Replacements at the interface of a 74-residue minibinder and a MarR family transcriptional regulator

The target was a MarR family transcriptional regulator from Eubacteriales, possibly one domain of the full protein.

Target sequence: MMRQPYQLNKLISIIHRHGQRFFDRELFEGVKSGQQFFLVRIYENQGISMQELAGLGYFDKGTVTRAVQQLIDKEYILKETDAKDRRLCHLYTTPKALPQVEEVYEVGRHWNEILMDGLTEQEKEQAAKLLGKMAENAYQSIKNKKVY

Starting minibinder sequence: SSEEEKKEIAEALSKAIIELMQETKKYIKEGDPKVKEGKKLLTKLLVAYLKVAGPGTEDSKNLNRQWLEVYMAQ

Here is the predicted structure of the unmutated complex.
């Protein structure tokens, strides 16, 4: 079969699947790969709404609701109804979550070192720039429903 | 009534948290092994406070910031 010059979906899938395995292996009992994204995003964006949180990672509401509820059950997250709009909920991490956030950051830093092994500093910077642009493009393509 | 009870509980928790932070800072200064117990109890009390007072208030943000200073001190 003809070789495709851009096999981005295949490469991204490989990196993602191995990343999930790496996080599942390295994170102790606090959070699993299905929850780490939400915990860290809420930590970085205290008071974020459920809708905003779903938008950051491009998740459906059911997935977000289940993950957030699991984090609430563990007392890592608190949910607070908006004072002016009862349909709006704000999410905050608790102090109990901080060791878990630190662990996710450390495991993530280690994963990035593995991924960047053998790259020059210029290549690392360019990879981050290019992957960042691709992530933005992917996010916009679905959020706007129109890509031309 | 119930709102007044929440206010009273939050005030009691806040006072206990502040006192325990002072004690824990003392343990850190003296190298006392009770630092770990102090930090654990602070975490529990602050979680309880946030549940009662709400995590988004300025008082909650201020207490959380002060707690973080103690947590990071080792």
């Amino acid at each position: 079969m003809m070789r495709q010059p851009y096999q981005l979906n295949k490469l991204i899938s490989i990196i993602h699947r191995h990343g999930q395995r790496f996080f599942d292996r390295e994170l102790f009992e606090g959070v699993k790969s299905g929850q780490q994204f939400f915990l860290v995003r809420i930590y970085e964006n205290q008071g974020i709404s459920m809708q905003e949180l779903a938008g950051l990672g491009y998740f459906d509401k059911g997935t977000v609701t289940r993950a957030v509820q699991q984090l609430i059950d563990k007392e890592y997250i608190l949910k607070e109804t908006d004072a002016k709009d009862r349909r709006l909920c704000h999410l905050y991490t608790t102090p109990k979550a901080l060791p878990q956030v630190e662990e996710v950051y450390e495991v993530g830093r280690h994963w990035n070192e593995i991924l960047m092994d053998g790259l020059t500093e210029q290549e690392k910077e360019q990879a981050a720039k290019l992957l960042g642009k691709m992530a933005e493009n992917a996010y916009q393509s679905i959020k706007n429903k129109k890509v031309y | 009534s119930s709102e007044e009870e929440k206010k009273e509980i939050a005030e009691a928790l806040s006072k206990a948290i502040i006192e325990l932070m002072q004690e824990t800072k003392k343990y850190i200064k003296e190298g006392d092994p009770k630092v770990k117990e102090g930090k654990k109890l602070l975490t529990k009390l602050l979680v309880a406070y946030l549940k009662v007072a709400g995590p988004g208030t300025e008082d909650s943000k201020n207490l959380n910031r002060q707690w973080l200073e103690v947590y990071m001190a080792q």

Nothing here was measured in a laboratory: the structures were computed, and each effect was called from how a structure prediction model rated the interface.

The first mutant carried L50M, in the binder's second helix, and the replacement is expected to help. In the starting design, Leu50 lay against Leu78 and Pro95 of the target. Met50 kept the contact with Leu78 but touched Thr94 instead of Pro95, while the binder's Val47 also reached Thr94 and its Tyr71 gained contact with the target's Glu102. Methionine is about as greasy as leucine but more flexible, which may have let it fit this nonpolar patch better. L50M became the running best.

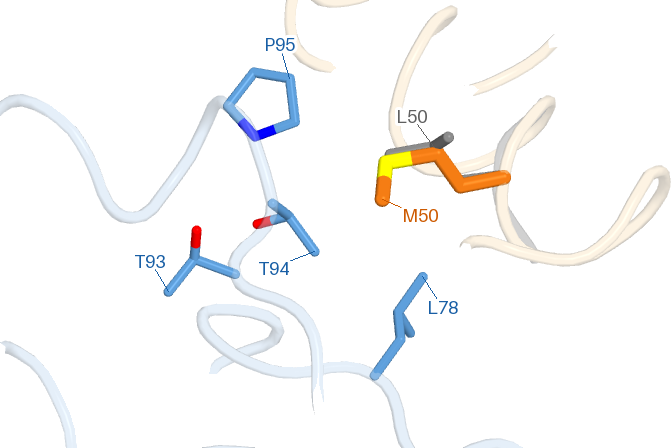
Close-up of L50M, with the old side chain in gray, the new one in orange and the target's Leu78, Thr93, Thr94 and Pro95 in blue. These views use one predicted model apiece and draw its polar contacts as dashes; a bond that most other predictions lack is treated as absent in the text.

Y71H changed a residue of the binder's third helix, and it is expected to make little difference. Tyr71 had rested against the target's Leu98 and Glu102 and hydrogen-bonded to Glu102. His71 kept only a marginal contact with Leu98 and another with Tyr43, and the hydrogen bond was gone. The whole binder shifted, however, and its Val47 and Met50 now met the target's Pro95 while Pro55 met Glu75. These new contacts may have offset what was lost. The running best was unchanged.

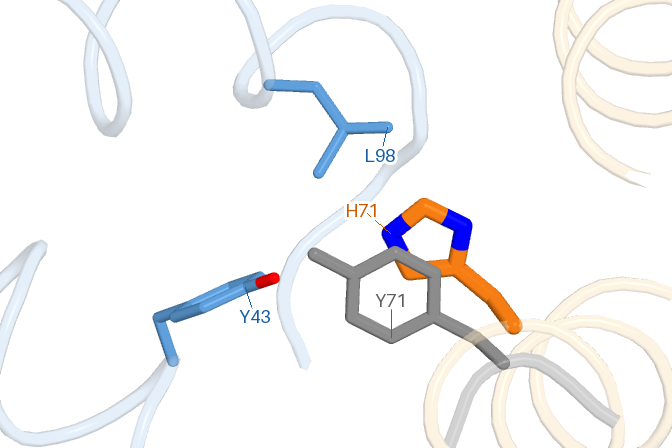
Close-up of Y71H, with the old binder laid onto the new pose and the target's Tyr43 and Leu98 drawn.

The next mutant, P55V, altered the loop between the binder's second and third helices. It is expected to hurt badly. Pro55 had sat against Leu78, Glu80 and Tyr92 of the target, and with valine the model no longer placed the binder with confidence, so no new contacts can be described. Both side chains are nonpolar, so greasiness is not the obvious difference; proline's rigid ring may have held the loop in a shape that valine does not enforce. L50M remained the running best.

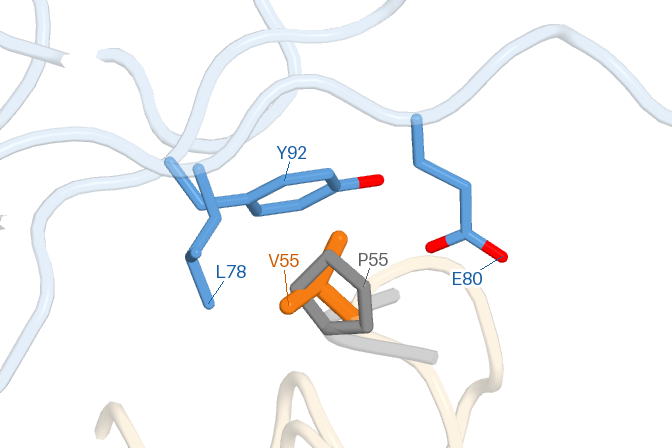
Close-up of P55V, with the target's Leu78, Glu80 and Tyr92 drawn.

Two replacements were then made together, L46R in the second helix and Y71R in the third, and the pair is expected to do severe harm. Leu46 had touched the target's Pro95, and Tyr71 had touched Leu98 and Glu102 with a hydrogen bond to the latter. No trustworthy position was predicted for the double mutant. A charged arginine is a poor substitute for leucine beside a proline, which may be part of the reason, but the two changes were not separated. Neither was carried forward.

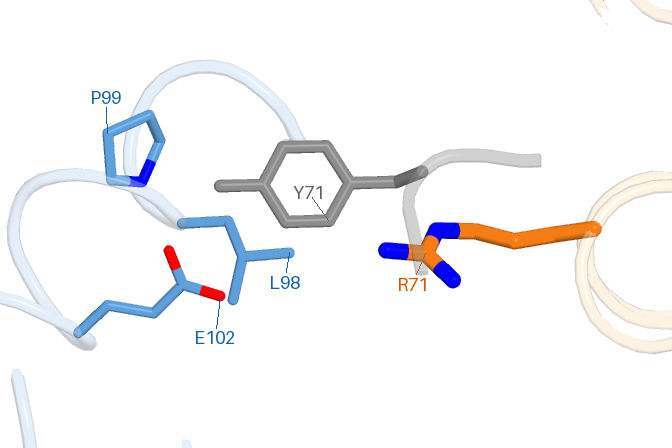
Close-up of Y71R, with the variant laid onto the earlier design's pose and the target's Leu98, Pro99 and Glu102 drawn.

Another double mutant combined W67F and Y71D, both in the third helix, and it too is expected to hurt badly. Trp67 had covered the target's Pro95 and Leu98, next to Tyr71 with its contacts to Leu98 and Glu102. The model gave no reliable placement for the new pair. Asp71 would bring a negative charge towards the negatively charged Glu102, a plausible source of trouble, though the share owed to Phe67 cannot be told from this mutant. The running best still carried only L50M.

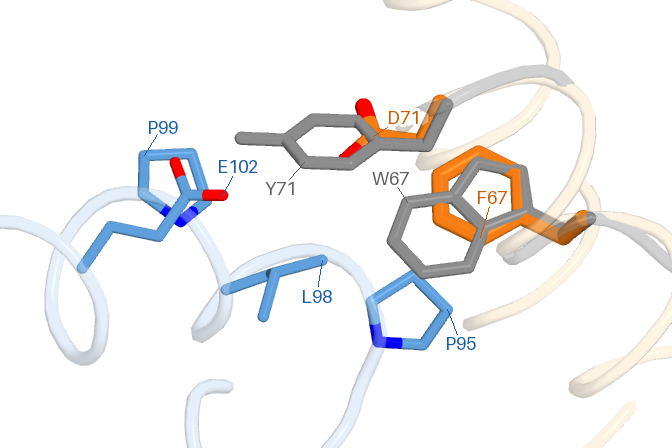
Close-up of Y71D and W67F, with the variant laid onto the earlier design's pose and the target's Pro95, Leu98, Pro99 and Glu102 drawn.

M50K returned to the position that had already been changed once. Lysine there is expected to be strongly damaging. Met50 had been in contact with the target's Leu78 and Thr94, and after the replacement the predicted complex lost its definition. The likeliest reason is polarity: a charged side chain gains little beside Leu78 and pays a cost for giving up water. Met50 was kept.

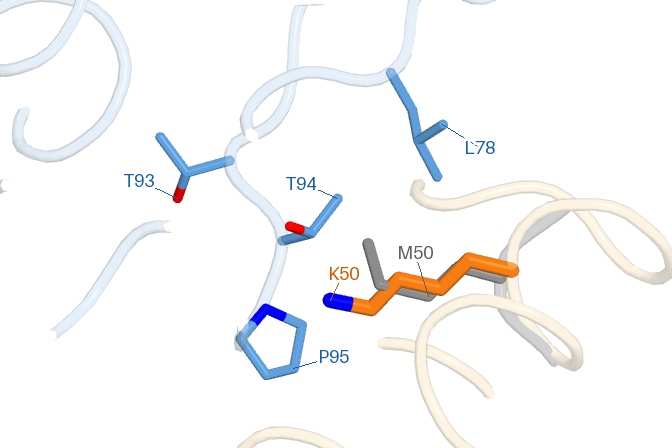
Close-up of M50K, with the variant laid onto the earlier design's pose and the target's Leu78, Thr93, Thr94 and Pro95 drawn.

G56V placed a branched side chain in the loop, directly after Pro55. A large loss is expected from it. Gly56 had contributed through its backbone, which hydrogen-bonded to the target's Glu80, and the model could not settle on a pose once valine was present. Glycine has no side chain, so the added bulk may have kept the loop from coming as close to the target. Gly56 stayed in the running best.

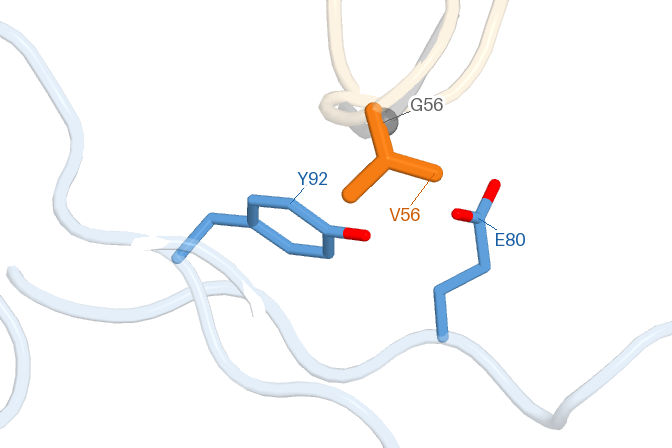
Close-up of G56V, with the variant laid onto the earlier design's pose and the target's Glu80 and Tyr92 drawn.

K44D reversed a charge on the second helix, and it is expected to help. Neither Lys44 nor Asp44 made a steady contact with the target, so the contacts do not explain the gain. One tentative reading is electrostatic, since the target's Lys96 lies near this helix, in contact with the binder's Thr43, and a negative charge should suit it better than a positive one. K44D joined L50M in the running best.

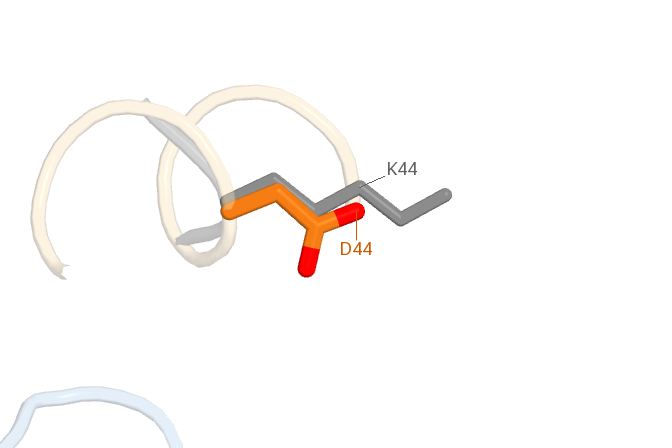
Close-up of K44D, where no target residue is close enough to be drawn.

With L68I, one nonpolar side chain of the third helix was exchanged for another of the same size. The replacement is expected to hurt. Leu68 had only grazed the target's Leu98, whereas Ile68 made a fuller contact with it, so the listed contacts point the other way and do not account for the loss. The difference in side-chain shape may matter within the binder itself, but that is a guess. Leu68 was retained.

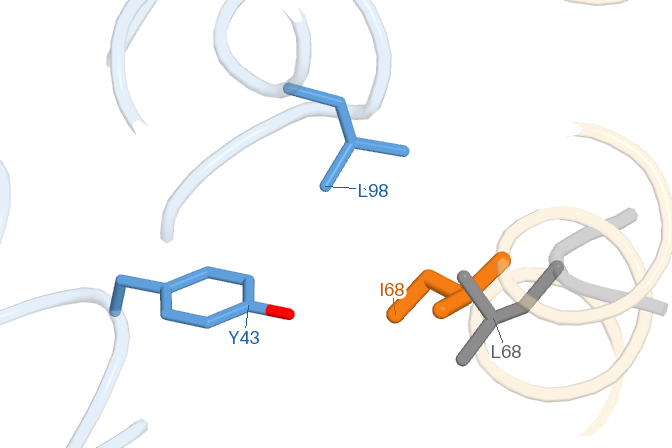
Close-up of L68I, with the target's Tyr43 and Leu98 drawn.

V47A trimmed a side chain in the middle of the second helix, and it is expected to hurt badly. Val47 had been in contact with Glu75 and Thr94 of the target. With alanine the predicted arrangement was no longer dependable. Alanine is smaller and covers less nonpolar surface, so it probably left this part of the interface poorly filled. The running best kept Val47.

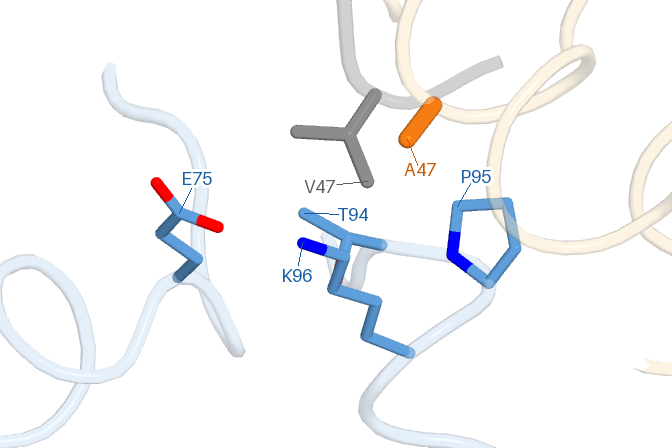
Close-up of V47A, with the target's Glu75, Thr94, Pro95 and Lys96 drawn.

K51I removed a positive charge from the second helix, and the mutant is expected to be worse. Lys51 had formed a salt bridge with the target's Glu75 while its chain lay along Leu78. Ile51 preserved the contact with Leu78 but could not pair with Glu75. Met50 gained contact with Pro95, and Val47 lost Thr94. Loss of the charge pair is the simplest explanation, and Lys51 was left in place.

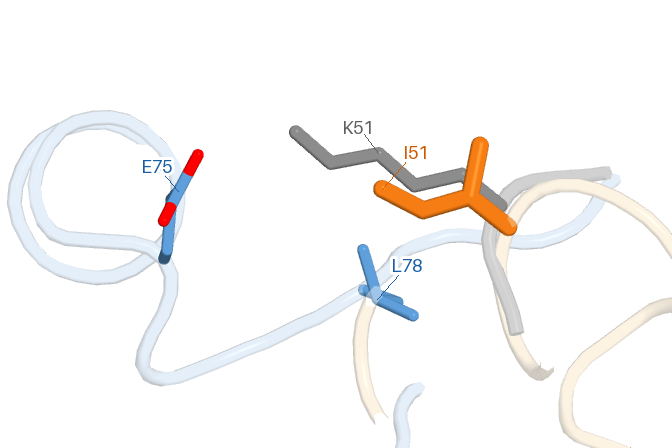
Close-up of K51I, with the target's Glu75 and Leu78 drawn.

Y71F took only the hydroxyl group from Tyr71, and it is expected to hurt. Tyr71 had touched the target's Leu98 and Glu102 and hydrogen-bonded to Glu102; Phe71 kept no steady contact with the target at all, although the neighbouring Met72 of the binder moved against Glu102. Phenylalanine cannot make that hydrogen bond, which probably explains much of the loss. The running best went forward with tyrosine.

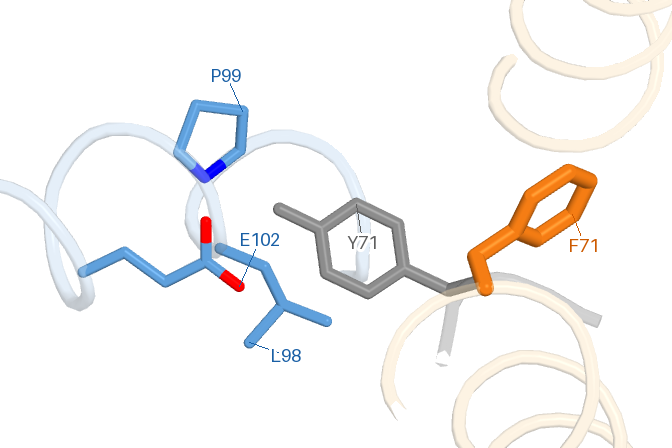
Close-up of Y71F, with the target's Leu98, Pro99 and Glu102 drawn.

T43D and V47F were introduced together on the second helix, and the combination is expected to be very harmful. Asp43 held the contacts of Thr43 with the target's Pro95 and Lys96. Phe47 kept those of Val47 with Glu75 and Thr94 and added Leu78 and Lys96, while the binder's Asp44 formed a salt bridge with Lys96. Against these gains, Lys51 lost its salt bridge with Glu75. Phenylalanine's bulk may have displaced Lys51, but the pair does not show which replacement was to blame. Both were dropped.

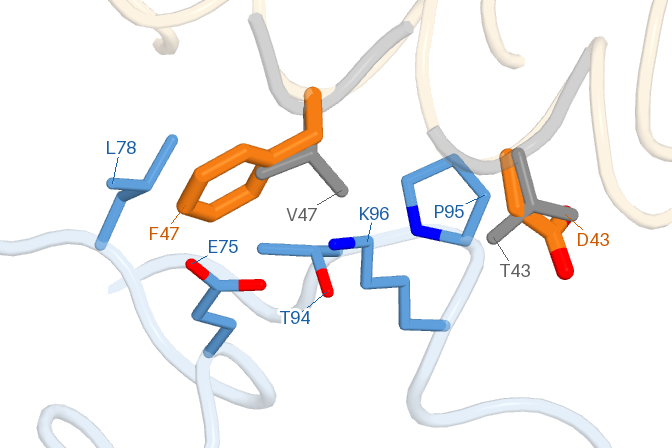
Close-up of V47F and T43D, with the target's Glu75, Leu78, Thr94, Pro95 and Lys96 drawn.

K51W put a large aromatic ring where Lys51 had been, and it is expected to hurt badly. The salt bridge with the target's Glu75 disappeared, and Trp51 made only a slight contact with Leu78. Met50 picked up Pro95, but Tyr71, over on the third helix, lost both its contact and its hydrogen bond with Glu102. Tryptophan carries no charge to pair with Glu75, and its size may have disturbed the wider fit. Lysine again stayed in the running best.

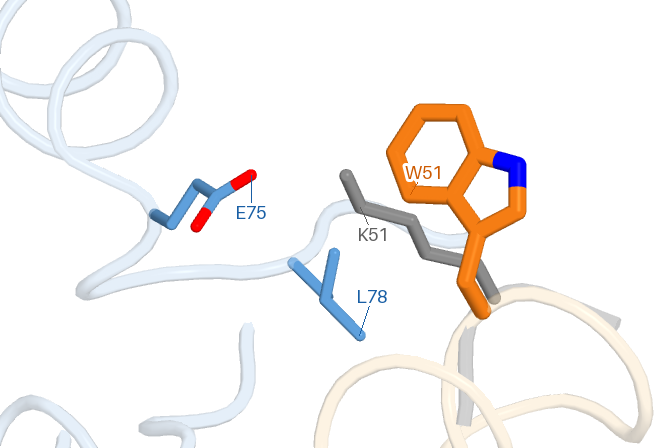
Close-up of K51W, with the target's Glu75 and Leu78 drawn.

V47M lengthened the side chain at position 47, and the mutant is expected to be worse. Met47 kept the contacts of Val47 with the target's Glu75 and Thr94 and added Pro95 and Lys96. Leu68 met Leu98 more fully, while Met50 exchanged Thr94 for Pro95. More contacts therefore did not mean a better prediction; the longer side chain may have crowded its neighbours. Val47 was kept.

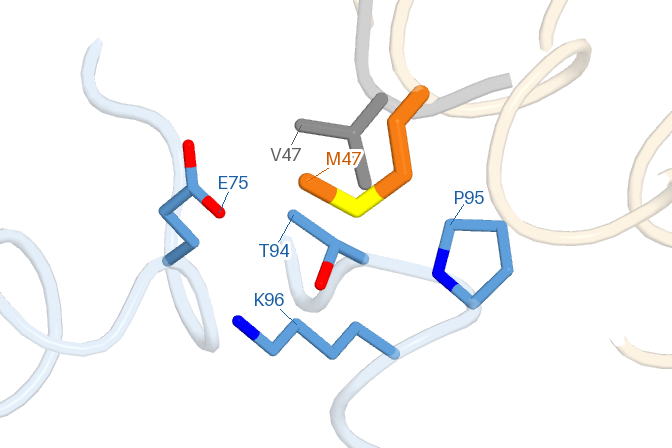
Close-up of V47M, with the target's Glu75, Thr94, Pro95 and Lys96 drawn.

K61Q and W67F, both in the third helix, were made together, and the pair is expected to help. Lys61 had no steady contact with the target, while Gln61 came marginally near the target's Gln46 and Tyr92. Phe67 held the same two residues as Trp67, Pro95 and Leu98, and the binder's Leu68 now met Leu98 fully. A smaller aromatic ring seems to have been enough at position 67, but the gain cannot be divided between the two replacements. Both entered the running best.

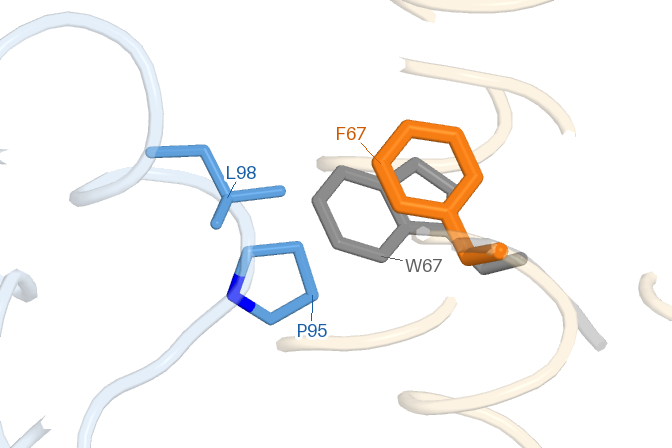
Close-up of W67F, with the target's Pro95 and Leu98 drawn.

M50F set an aromatic ring at position 50, and it is expected to hurt badly. Phe50 still touched the target's Leu78 but met Pro95 rather than Thr94. Elsewhere in the binder, Val47 lost Thr94 and Asn64 lost Pro95. Phenylalanine is nonpolar, as methionine is, so its stiffer, bulkier shape is the more likely problem. Met50 was retained.

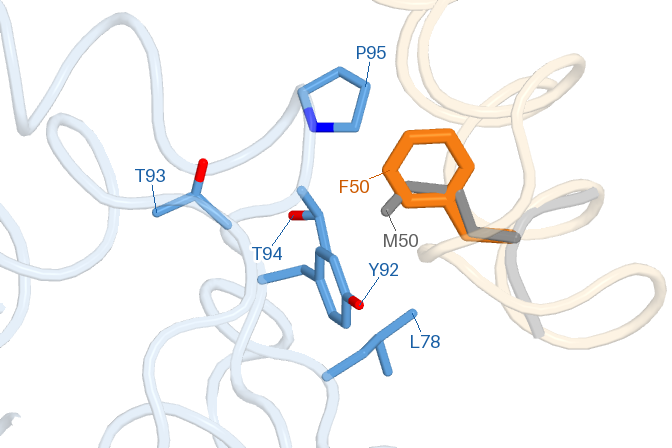
Close-up of M50F, with the target's Leu78, Thr93, Thr94 and Pro95 and also Tyr92 drawn.

The overall best was therefore the design carrying L50M, K44D, K61Q and W67F, which is expected to be far better than the starting minibinder.

Final minibinder sequence: SSEEEKKEIAEALSKAIIELMQETKKYIKEGDPKVKEGKKLLTDLLVAYMKVAGPGTEDSQNLNRQFLEVYMAQ

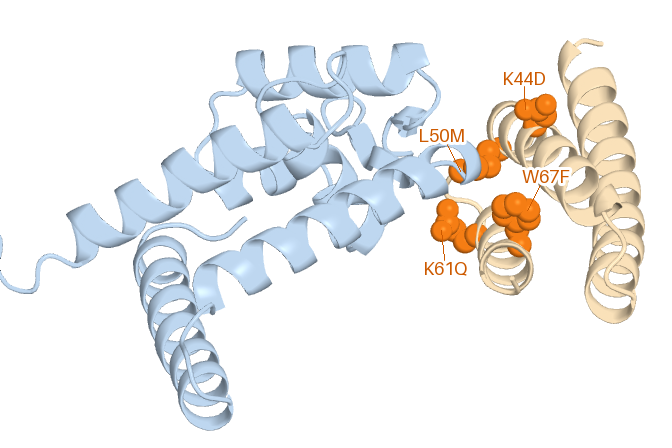
The whole final complex, with the target in pale blue, the binder in pale orange and the side chains that differ from the start as orange spheres.

Taken together, the predictions favor a binder that covers the target's nonpolar patch of Leu78, Pro95 and Leu98 and answers the charges around it. Position 50 wants a flexible, nonpolar side chain: methionine was preferred to leucine, and lysine and phenylalanine were strongly disfavored. Position 47 favors valine, since alanine and methionine were both worse, and phenylalanine failed in company with T43D. At position 51, lysine suits Glu75, and neither isoleucine nor tryptophan replaced it. In the loop, Pro55 and Gly56 are best left alone, valine having been very costly at each.

On the third helix, tyrosine at position 71 is favored for its contact with Leu98 and its hydrogen bond to Glu102. Phenylalanine was worse, histidine was about equal but only in a shifted pose, and arginine and aspartate were seen only in failed pairs. Position 67 needs an aromatic side chain against Pro95 and Leu98, and phenylalanine served there alongside K61Q. Leucine is preferred to isoleucine at position 68, for reasons the contacts do not show. Leu46 fits beside Pro95, although arginine was tried there only together with Y71R. A negative charge at position 44 is favored, perhaps because of Lys96. What to avoid, on these predictions, is charge against the nonpolar patch, bulk at positions 47, 50 and 51, and any change to the loop that costs it its shape or its closeness to Glu80.